# Designing a minibinder against DNMP kinase

The target was DNMP kinase, possibly just one domain of it: MDLIAITGKRGHGKTTAARRLEAAGYRHINFADPLREIAKIAYGVTDLEMSDPVLKEQVLDRYPFKSPRDILQKIGTEMFRSYEQDTWIEAFKRAAGGYSHVVCSDCRFLNEAAAVRALKGRIIRVDDPRKVTKDAASQHASELEMDLIVPDWTITNDRGIEDLHNAIAMIVLDADQD

The starting design was a minibinder of 74 residues: MSLEARLRKWQKPGGALKMVKGPPEFKRRLFRKAIRLYRALKDPEDRERFRRFLLENFPEYAEEIEREIAEADQ

Predicted structure:
């Protein structure tokens, strides 16, 4: 399996980089995919509500009257990881095992990075120096732990989308053709 | 992707090569590809532009660059 994990802070270009590999035939599989599916099934939270930075923080005006962020944190940590620490990692391994080429764009924790390495995957950090950290969310534990992940490559995403696409292709696609 | 398309991407100021930091073997592989691209160039102006690019971006291989250029320009 050719596994590429893209890590980096919110809004620094991870999704754009992952889309380049999807276009090359990589299956996009995230650690949080089953967590998002559970929230949809159990509470009717929508994909937009879980991804939009404004809606994700707003308390729903319907059952269960909690924000999508609160729902995801409760399911992810308090319900599932407290029962079995490796729940989401093992789910990721099962989903990824069906494909020869996988890209993951939500690798944020040391145990997730360790799982990528155990699958002989490679880790690419994407940093956009133009994105000045301006809120408390950028300081929460998952972003601090993310900085402890040692990547195989770092991309400084300080140009345009095509430049980021070319950088990811240089690492993954062009270099491997020798 | 054609040789010319690869060359244009690599020669762009502040392009992908400047965006990426990786292990030493990655940069060595890129350097070997860049030398093959240089040897395929025929236009002297293109060769001189790419020679400057090689020295700027692969200074650790400066002696190899000058040797390869001397051989390719025969």
């Amino acid at each position: 399996m050719d596994l590429i994990a893209i890590t980096g802070k919110r809004g620094h270009g991870k999704t754009t980089a992952a889309r380049r590999l999807e276009a090359a035939g990589y299956r996009h599989i995230n650690f949080a995919d089953p967590l998002r599916e559970i929230a949809k099934i159990a509470y009717g939270v929508t994909d937009l509500e879980m991804s939009d930075p404004v809606l994700k923080e707003q308390v729903l005006d319907r059952y269960p009257f909690k924000s999508p962020r609160d729902i995801l944190q409760k399911i992810g940590t308090e319900m599932f990881r407290s029962y079995e620490q490796d729940t989401w990692i093992e789910a990721f391994k099962r989903a990824a095992g069906g494909y020869s080429h996988v890209v993951c764009s939500d690798c944020r924790f040391l145990n997730e990075a360790a799982a990528v390495r155990a699958l002989k995957g490679r880790i690419i950090r994407v940093d956009d120096p133009r994105k000045v950290t301006k809120d408390a969310a950028s300081q929460h534990a998952s972003e601090l732990e993310m900085d402890l992940i040692v990547p195989d490559w770092t991309i400084t995403n300080d140009r345009g989308i095509e430049d980021l696409h070319n950088a990811i292709a240089m690492i993954v696609l062009d270099a491997d053709q020798d | 992707m054609s040789l010319e398309a690869r060359l244009r991407k690599w020669q762009k100021p502040g392009g992908a090569l400047k965006m990426v930091k990786g292990p030493p073997e990655f940069k060595r592989r890129l350097f070997r590809k860049a030398i093959r691209l240089y040897r395929a160039l025929k236009d002297p102006e293109d060769r001189e532009r790419f020679r400057r690019f090689l020295l700027e971006n692969f200074p650790e291989y400066a002696e190899e660059i000058e040797r390869e250029i001397a051989e390719a320009d025969q």

The site lay near the target's C-terminus, where a strand running from Trp153 to Thr156 led through a loop bearing Arg159 into a helix carrying Ala167, Met170 and Ile171. The binder covered this largely nonpolar surface with its first two helices and the loop between them, while the backbones of its Met19 and Lys21 formed hydrogen bonds with the target's strand.

All structures and all gains or losses in binding came from computation, and none was checked by experiment. Each mutant was made from the best design so far and compared with it.

## 1. Glycine 15 to glutamine

Changing glycine 15 to glutamine, in the binder's first helix, was predicted to be harmless. Glycine only grazed the target's Arg159, and the longer, polar glutamine did no more than that. The starting design remained the best so far.

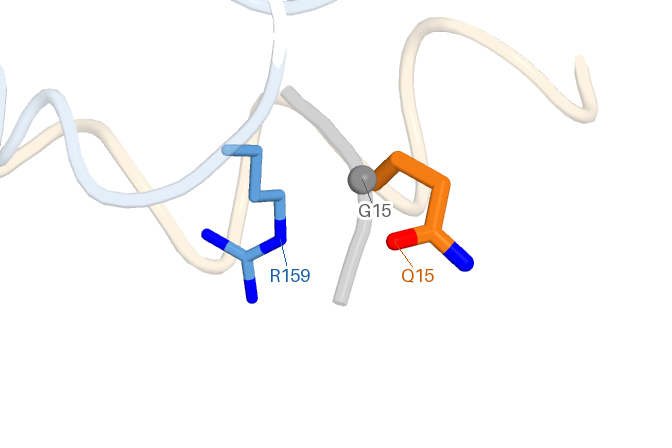
Glycine 15 to glutamine beside the target's Arg159, with the old side chain in gray, the new one in orange and target residues in blue. These views use one predicted model apiece and draw its polar contacts as dashes; the description keeps to bonds found in a majority of the models.

## 2. Leucine 7 to arginine and proline 13 to asparagine

This mutant combined leucine 7 to arginine with proline 13 to asparagine, both in the first helix, and it scored far above the starting design. Position 7 had no lasting contact with the target before or after. Pro13 had none either, but Asn13 rested against the target's Met170. Nearby, the binder's Lys18 reached the target's Arg159, and its Met19 added contacts with Thr156 and Leu164.

Proline lacks the backbone hydrogen that a helix uses for bonding, so replacing it may have let this stretch settle onto the target. Neither substitution was tried alone, however, so the credit could not be divided. Both were carried forward.

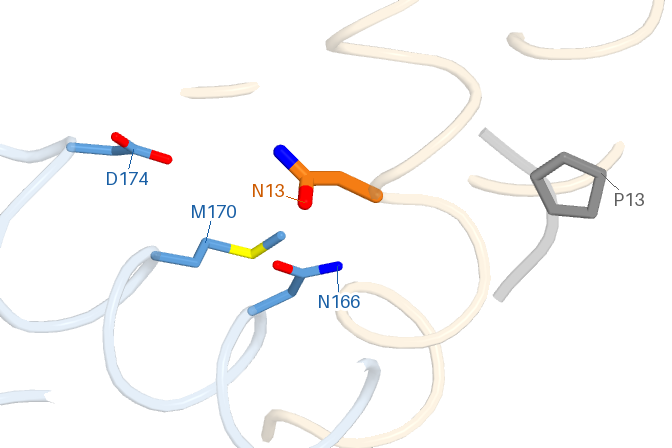
Proline 13 to asparagine near the target's Asn166, Met170 and Asp174, with the old binder laid onto the new pose.

## 3. Lysine 9 to methionine and glycine 22 to isoleucine

With lysine 9 to methionine in the first helix and glycine 22 to isoleucine in the following loop, the design ranked far lower. Lys9 had made no stable contact at this stage, and Gly22 had only brushed the target's Asp152 and Trp153. The mutant could not be placed reliably on the target. Perhaps the loop needed glycine's freedom to bend, but either substitution could have been responsible, and both were dropped.

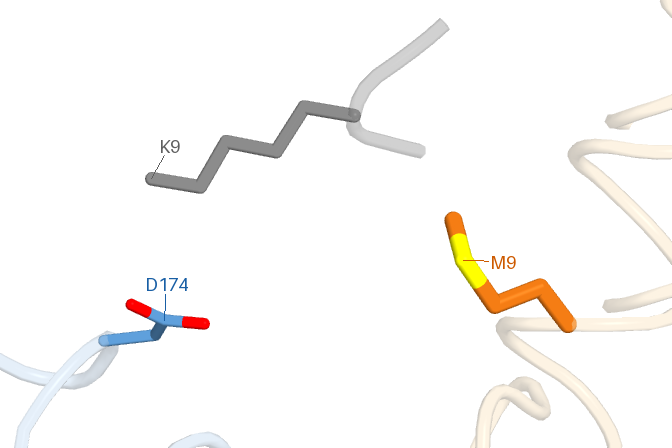
Lysine 9 to methionine near the target's Asp174, with the mutant laid onto the earlier design's pose.

## 4. Arginine 49 to glutamate

Arginine 49 to glutamate, in the third helix, left the ranking about level. Neither side chain engaged the target, which probably explained why even a reversal of charge mattered so little. Arg49 stayed.

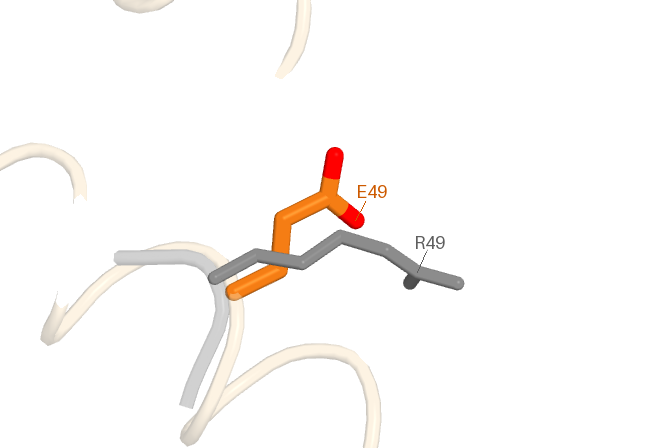
Arginine 49 to glutamate, with no target residue close enough to be drawn.

## 5. Methionine 19 to aspartate

Methionine 19 to aspartate, at the end of the first helix, gave a much poorer predicted binder. Methionine had spread across the target's Ile155, Thr156, Arg159, Asp163, Leu164 and Ala167. Aspartate kept the backbone hydrogen bond to Thr156 and formed a salt bridge with Arg159, but it gave up that packing and sat near the target's like-charged Asp158. The binder's Lys18 also lost its contact with Arg159.

In this design, the salt bridge apparently could not repay the loss of so much close packing. Met19 was retained.

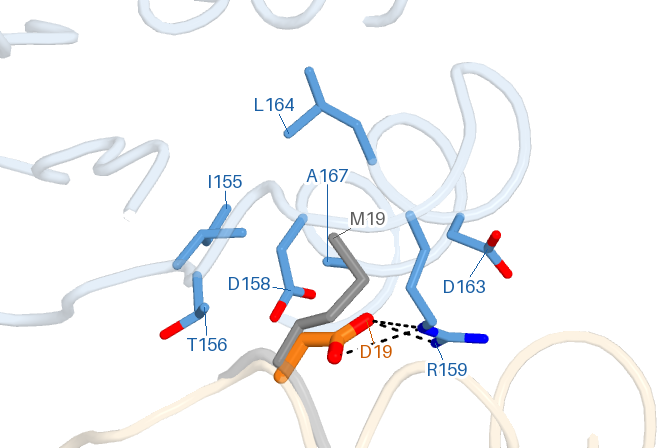
Methionine 19 to aspartate among the target's Ile155, Thr156, Asp158, Arg159, Leu164 and Ala167.

## 6. Leucine 17 to threonine

Leucine 17 to threonine, also in the first helix, was predicted to be very harmful. Leucine had lain against the target's Met170, and with threonine no dependable binding arrangement emerged. Threonine is shorter, more polar and less suited to a helix, so it may have weakened both the nonpolar contact and the structure behind it. The substitution was discarded.

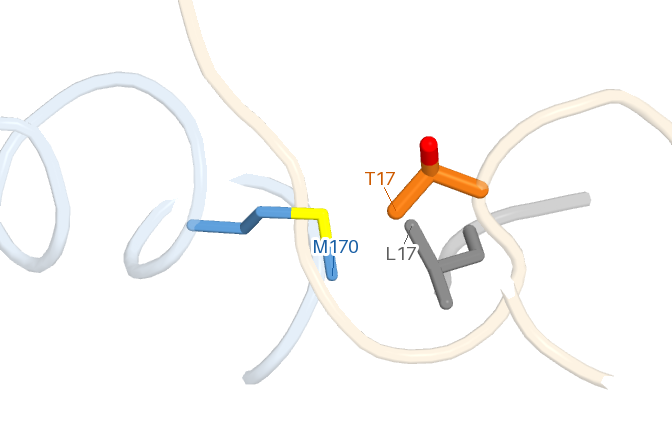
Leucine 17 to threonine beside the target's Met170, with the mutant laid onto the earlier design's pose.

## 7. Valine 20 to leucine

For valine 20 to leucine, in the loop after the first helix, the predicted effect was positive. Valine had touched the target's Trp153, Ala167 and Ile171. Leucine kept those partners and reached Ile155 too, suggesting that its extra length better filled the nonpolar groove between the target's strand and helix.

Other contacts shifted as well. The binder's Trp10 now leaned on the target's Met170 and Leu173, and the backbone of its Lys12 formed a hydrogen bond with Asn166. Meanwhile, its Met19 lost the packing against Thr156 and Leu164, and its Lys18 no longer rested on Arg159. This mutant became the best design so far.

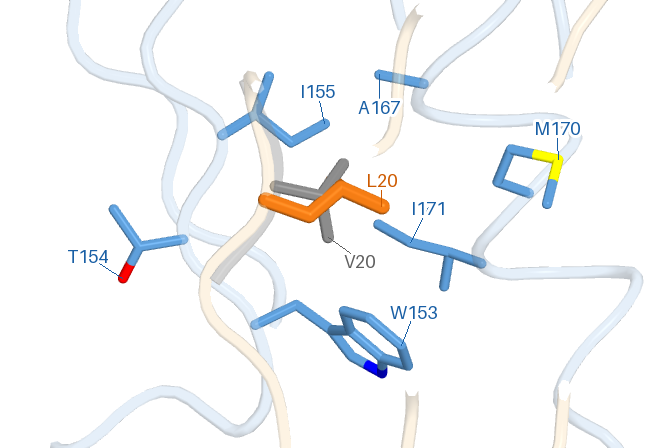
Valine 20 to leucine among the target's Trp153, Ile155, Ala167 and Ile171.

## 8. Methionine 19 to aspartate

Methionine 19 to aspartate was tried again, now beside Leu20, and it scored above the best design so far. Methionine's contacts with the target's Ile155, Arg159, Asp163 and Ala167 gave way to a salt bridge with Arg159, and the backbone bond to Thr156 survived. Asp19 again lay near the target's Asp158, and the binder's Lys18 came close to Arg159, both pairings of like charges.

Why did the same substitution fare differently? Plausibly, methionine now had less to lose: its contacts had already shrunk, and Leu20 covered Ile155 and Ala167 on its own. The salt bridge could then have been worth the trade. Asp19 was carried forward.

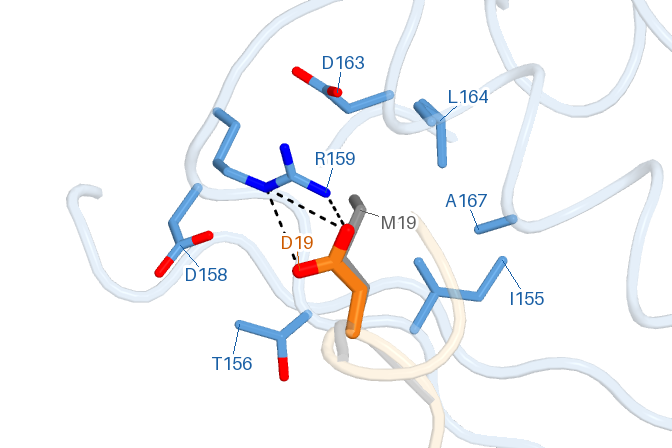
Methionine 19 to aspartate among the target's Ile155, Thr156, Asp158, Arg159, Asp163 and Ala167.

## 9. Arginine 49 to glutamate

On the updated design, arginine 49 to glutamate had an essentially neutral predicted effect. This third-helix position still lay away from the target with either side chain, and the best design so far was unchanged.

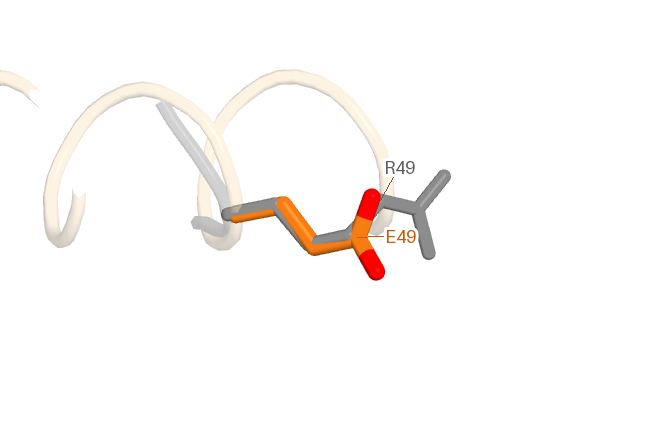
Arginine 49 to glutamate, with no target residue near enough to appear.

## 10. Aspartate 19 to phenylalanine

The mutant carrying aspartate 19 to phenylalanine ranked far lower. Aspartate had paired with the target's Arg159 while its backbone bonded to Thr156, and the new complex was too uncertain for contacts to be read. Phenylalanine could not form the salt bridge, and its rigid ring may have fitted poorly where flexible methionine had been accommodated. Asp19 stayed.

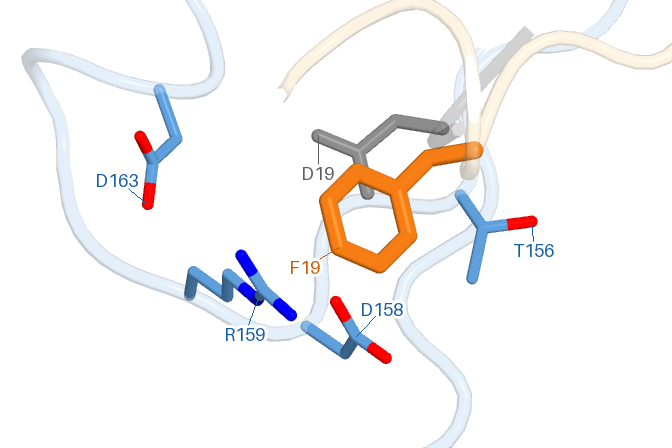
Aspartate 19 to phenylalanine near the target's Thr156, Asp158, Arg159 and Asp163.

## 11. Leucine 3 to valine

Leucine 3 to valine, near the start of the first helix, scored about level with the best design so far. Neither residue held a contact with the target, so shortening the side chain seemed to cost the interface nothing. Leu3 was kept.

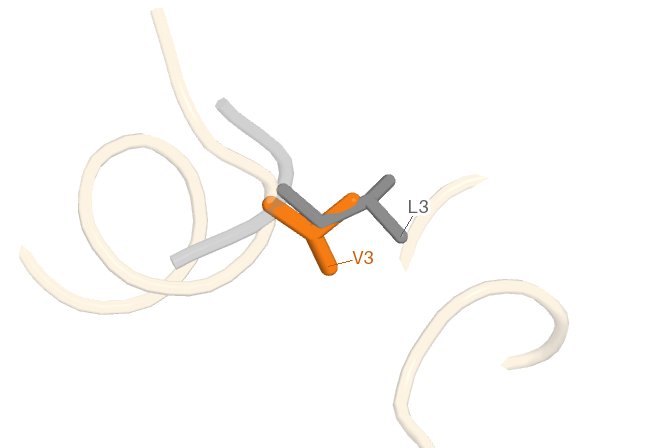
Leucine 3 to valine, with no target residue close enough to be drawn.

## 12. Leucine 20 to isoleucine and arginine 49 to glutamate

Pairing leucine 20 to isoleucine with arginine 49 to glutamate produced a poorer predicted binder. In the loop, Ile20 still met the target's Trp153, Ala167 and Ile171 but no longer reached Ile155, although the binder's Phe26 gained a contact with Ile171. Position 49 remained clear of the target.

Since the glutamate alone had been neutral on this same design, isoleucine was the likely cause. Like valine, it branches right next to the backbone, and that shape apparently suited the groove less well than leucine's. Neither substitution was kept.

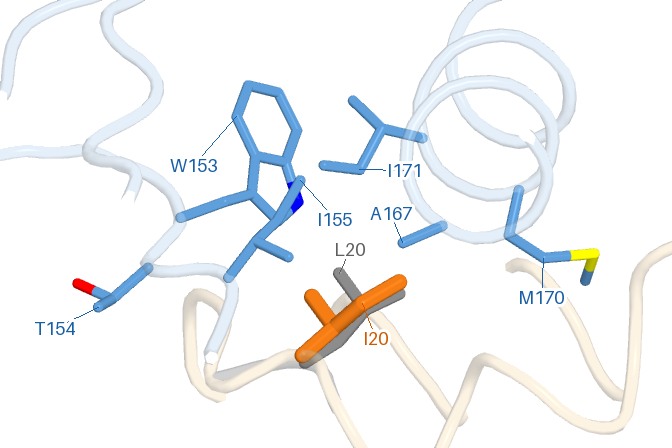
Leucine 20 to isoleucine among the target's Trp153, Ile155, Ala167 and Ile171.

## 13. Glutamate 48 to arginine

Glutamate 48 to arginine, in the third helix, was predicted to be harmless. As with its neighbor at position 49, neither the acidic nor the basic side chain found a steady partner on the target. The design kept Glu48.

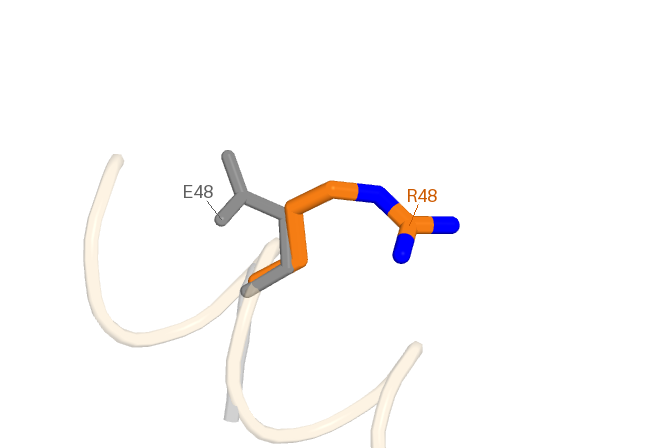
Glutamate 48 to arginine, with no target residue near enough to appear.

## 14. Aspartate 19 to leucine

For aspartate 19 to leucine, the predicted effect was strongly negative. The substitution removed the charge that had paired with the target's Arg159, and the mutant had no trustworthy placement on the target. Nonpolar character alone evidently did not suffice here: branched leucine, like phenylalanine, may have been unable to lie along the surface as slender methionine had. Asp19 remained.

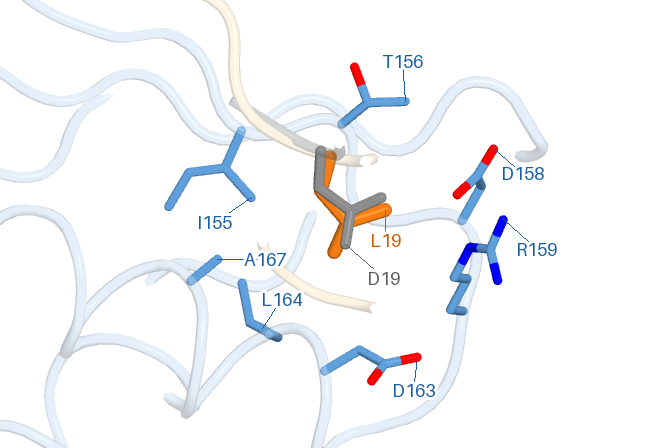
Aspartate 19 to leucine among the target's Ile155, Thr156, Asp158, Arg159 and Asp163.

## 15. Leucine 20 to isoleucine and glutamine 74 to alanine

Leucine 20 to isoleucine, together with glutamine 74 to alanine at the binder's C-terminus, scored below the best design so far. Position 74 made no lasting contact in either form. Ile20 again fell short of the target's Ile155, while the binder's Phe26 picked up Ile171 and Asp174. The alanine was never tried alone, but the repeated pattern pointed toward isoleucine. Both substitutions were set aside.

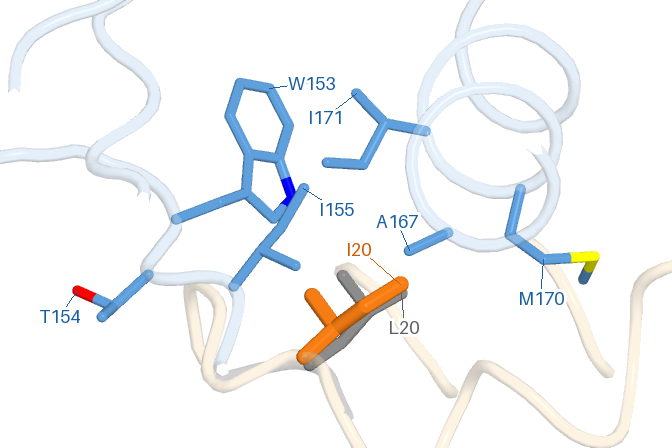
Leucine 20 to isoleucine near the target's Trp153, Ile155, Ala167, Met170 and Ile171.

## 16. Lysine 12 to glycine

Lysine 12 to glycine, in the first helix, ranked far lower. The backbone of Lys12 had formed a hydrogen bond with the target's Asn166, whereas glycine only skimmed that residue. The binder's Asn13 also lost contact with Ala169 and its Leu20 with Ala167, while its Asp19 gained packing against Thr156 and its Lys18 moved away from Arg159.

Glycine has the same backbone bonding groups, so the damage was probably indirect, with added flexibility loosening the helix that positioned these residues. Lys12 was retained.

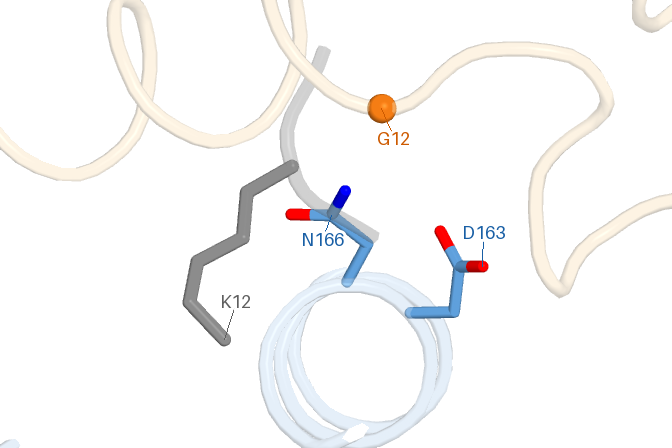
Lysine 12 to glycine near the target's Asp163 and Asn166, with the old binder laid onto the new pose.

## 17. Lysine 21 to asparagine

Lysine 21 to asparagine, in the loop, was predicted to be very harmful. Lys21 had joined the target's Thr154 through a hydrogen bond between backbones, and the mutant could not be positioned with any certainty. Asparagine could in principle make the same bond, so the contacts did not explain the loss, though it may have favored a different loop shape. The substitution was dropped.

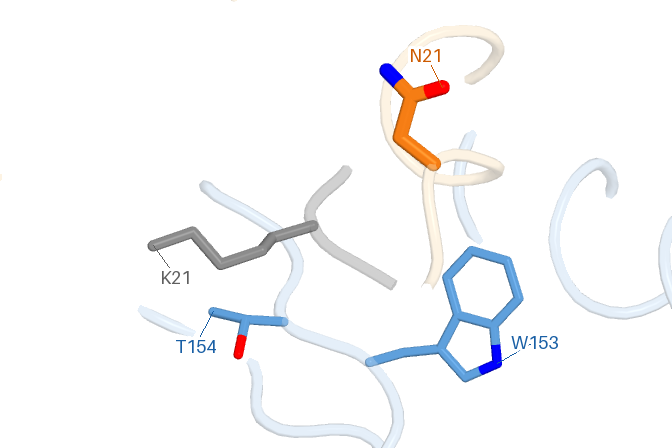
Lysine 21 to asparagine near the target's Trp153 and Thr154, with the mutant laid onto the earlier design's pose.

## What this target wants from a binder

The best design overall was mutant 8, which carried leucine 7 to arginine, proline 13 to asparagine, methionine 19 to aspartate and valine 20 to leucine. It ranked far higher than the start, with a confidently predicted interface.

Its sequence was: MSLEARRRKWQKNGGALKDLKGPPEFKRRLFRKAIRLYRALKDPEDRERFRRFLLENFPEYAEEIEREIAEADQ

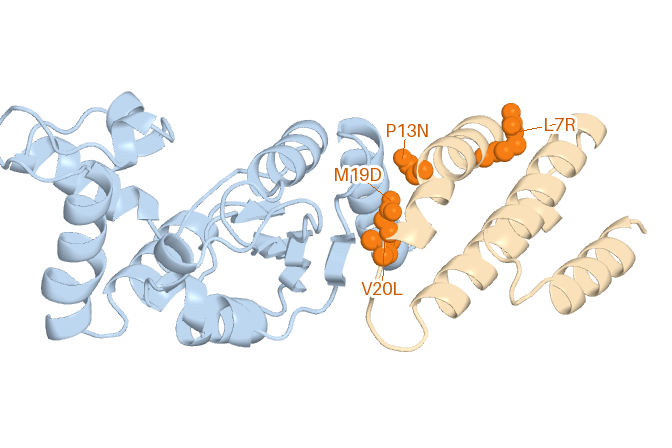
The whole final complex, with the target in pale blue, the binder in pale orange and the side chains that differ from the start as orange spheres.

The predictions favored a nonpolar center. The binder's Leu20 filled the groove formed by the target's Trp153, Ile155, Ala167 and Ile171, where leucine outranked valine and, apparently, isoleucine. The binder's Trp10, Asn13, Leu17 and Leu30 gathered around the target's Met170, and its Pro23 and Phe26 covered Trp153.

Polar contacts framed that center. The binder's backbone at positions 19 and 21 bonded to the target's strand, and at position 12 to Asn166. Aspartate was favored at position 19, opposite Arg159, but only with Leu20 beside it; next to valine, methionine did far better. The binder's Arg6, Arg29 and Arg36 formed modelled salt bridges with the target's Asp174 or Asp178, although substitutions never tested them.

The substitutions tried at positions 3, 15, 48 and 49 made little predicted difference. What the predictions argued against was phenylalanine or leucine at 19, threonine at 17, glycine at 12, asparagine at 21, and the pairing of methionine at 9 with isoleucine at 22. They favored a well-formed first helix and loop, holding leucine in the groove and an acidic side chain next to the target's arginine.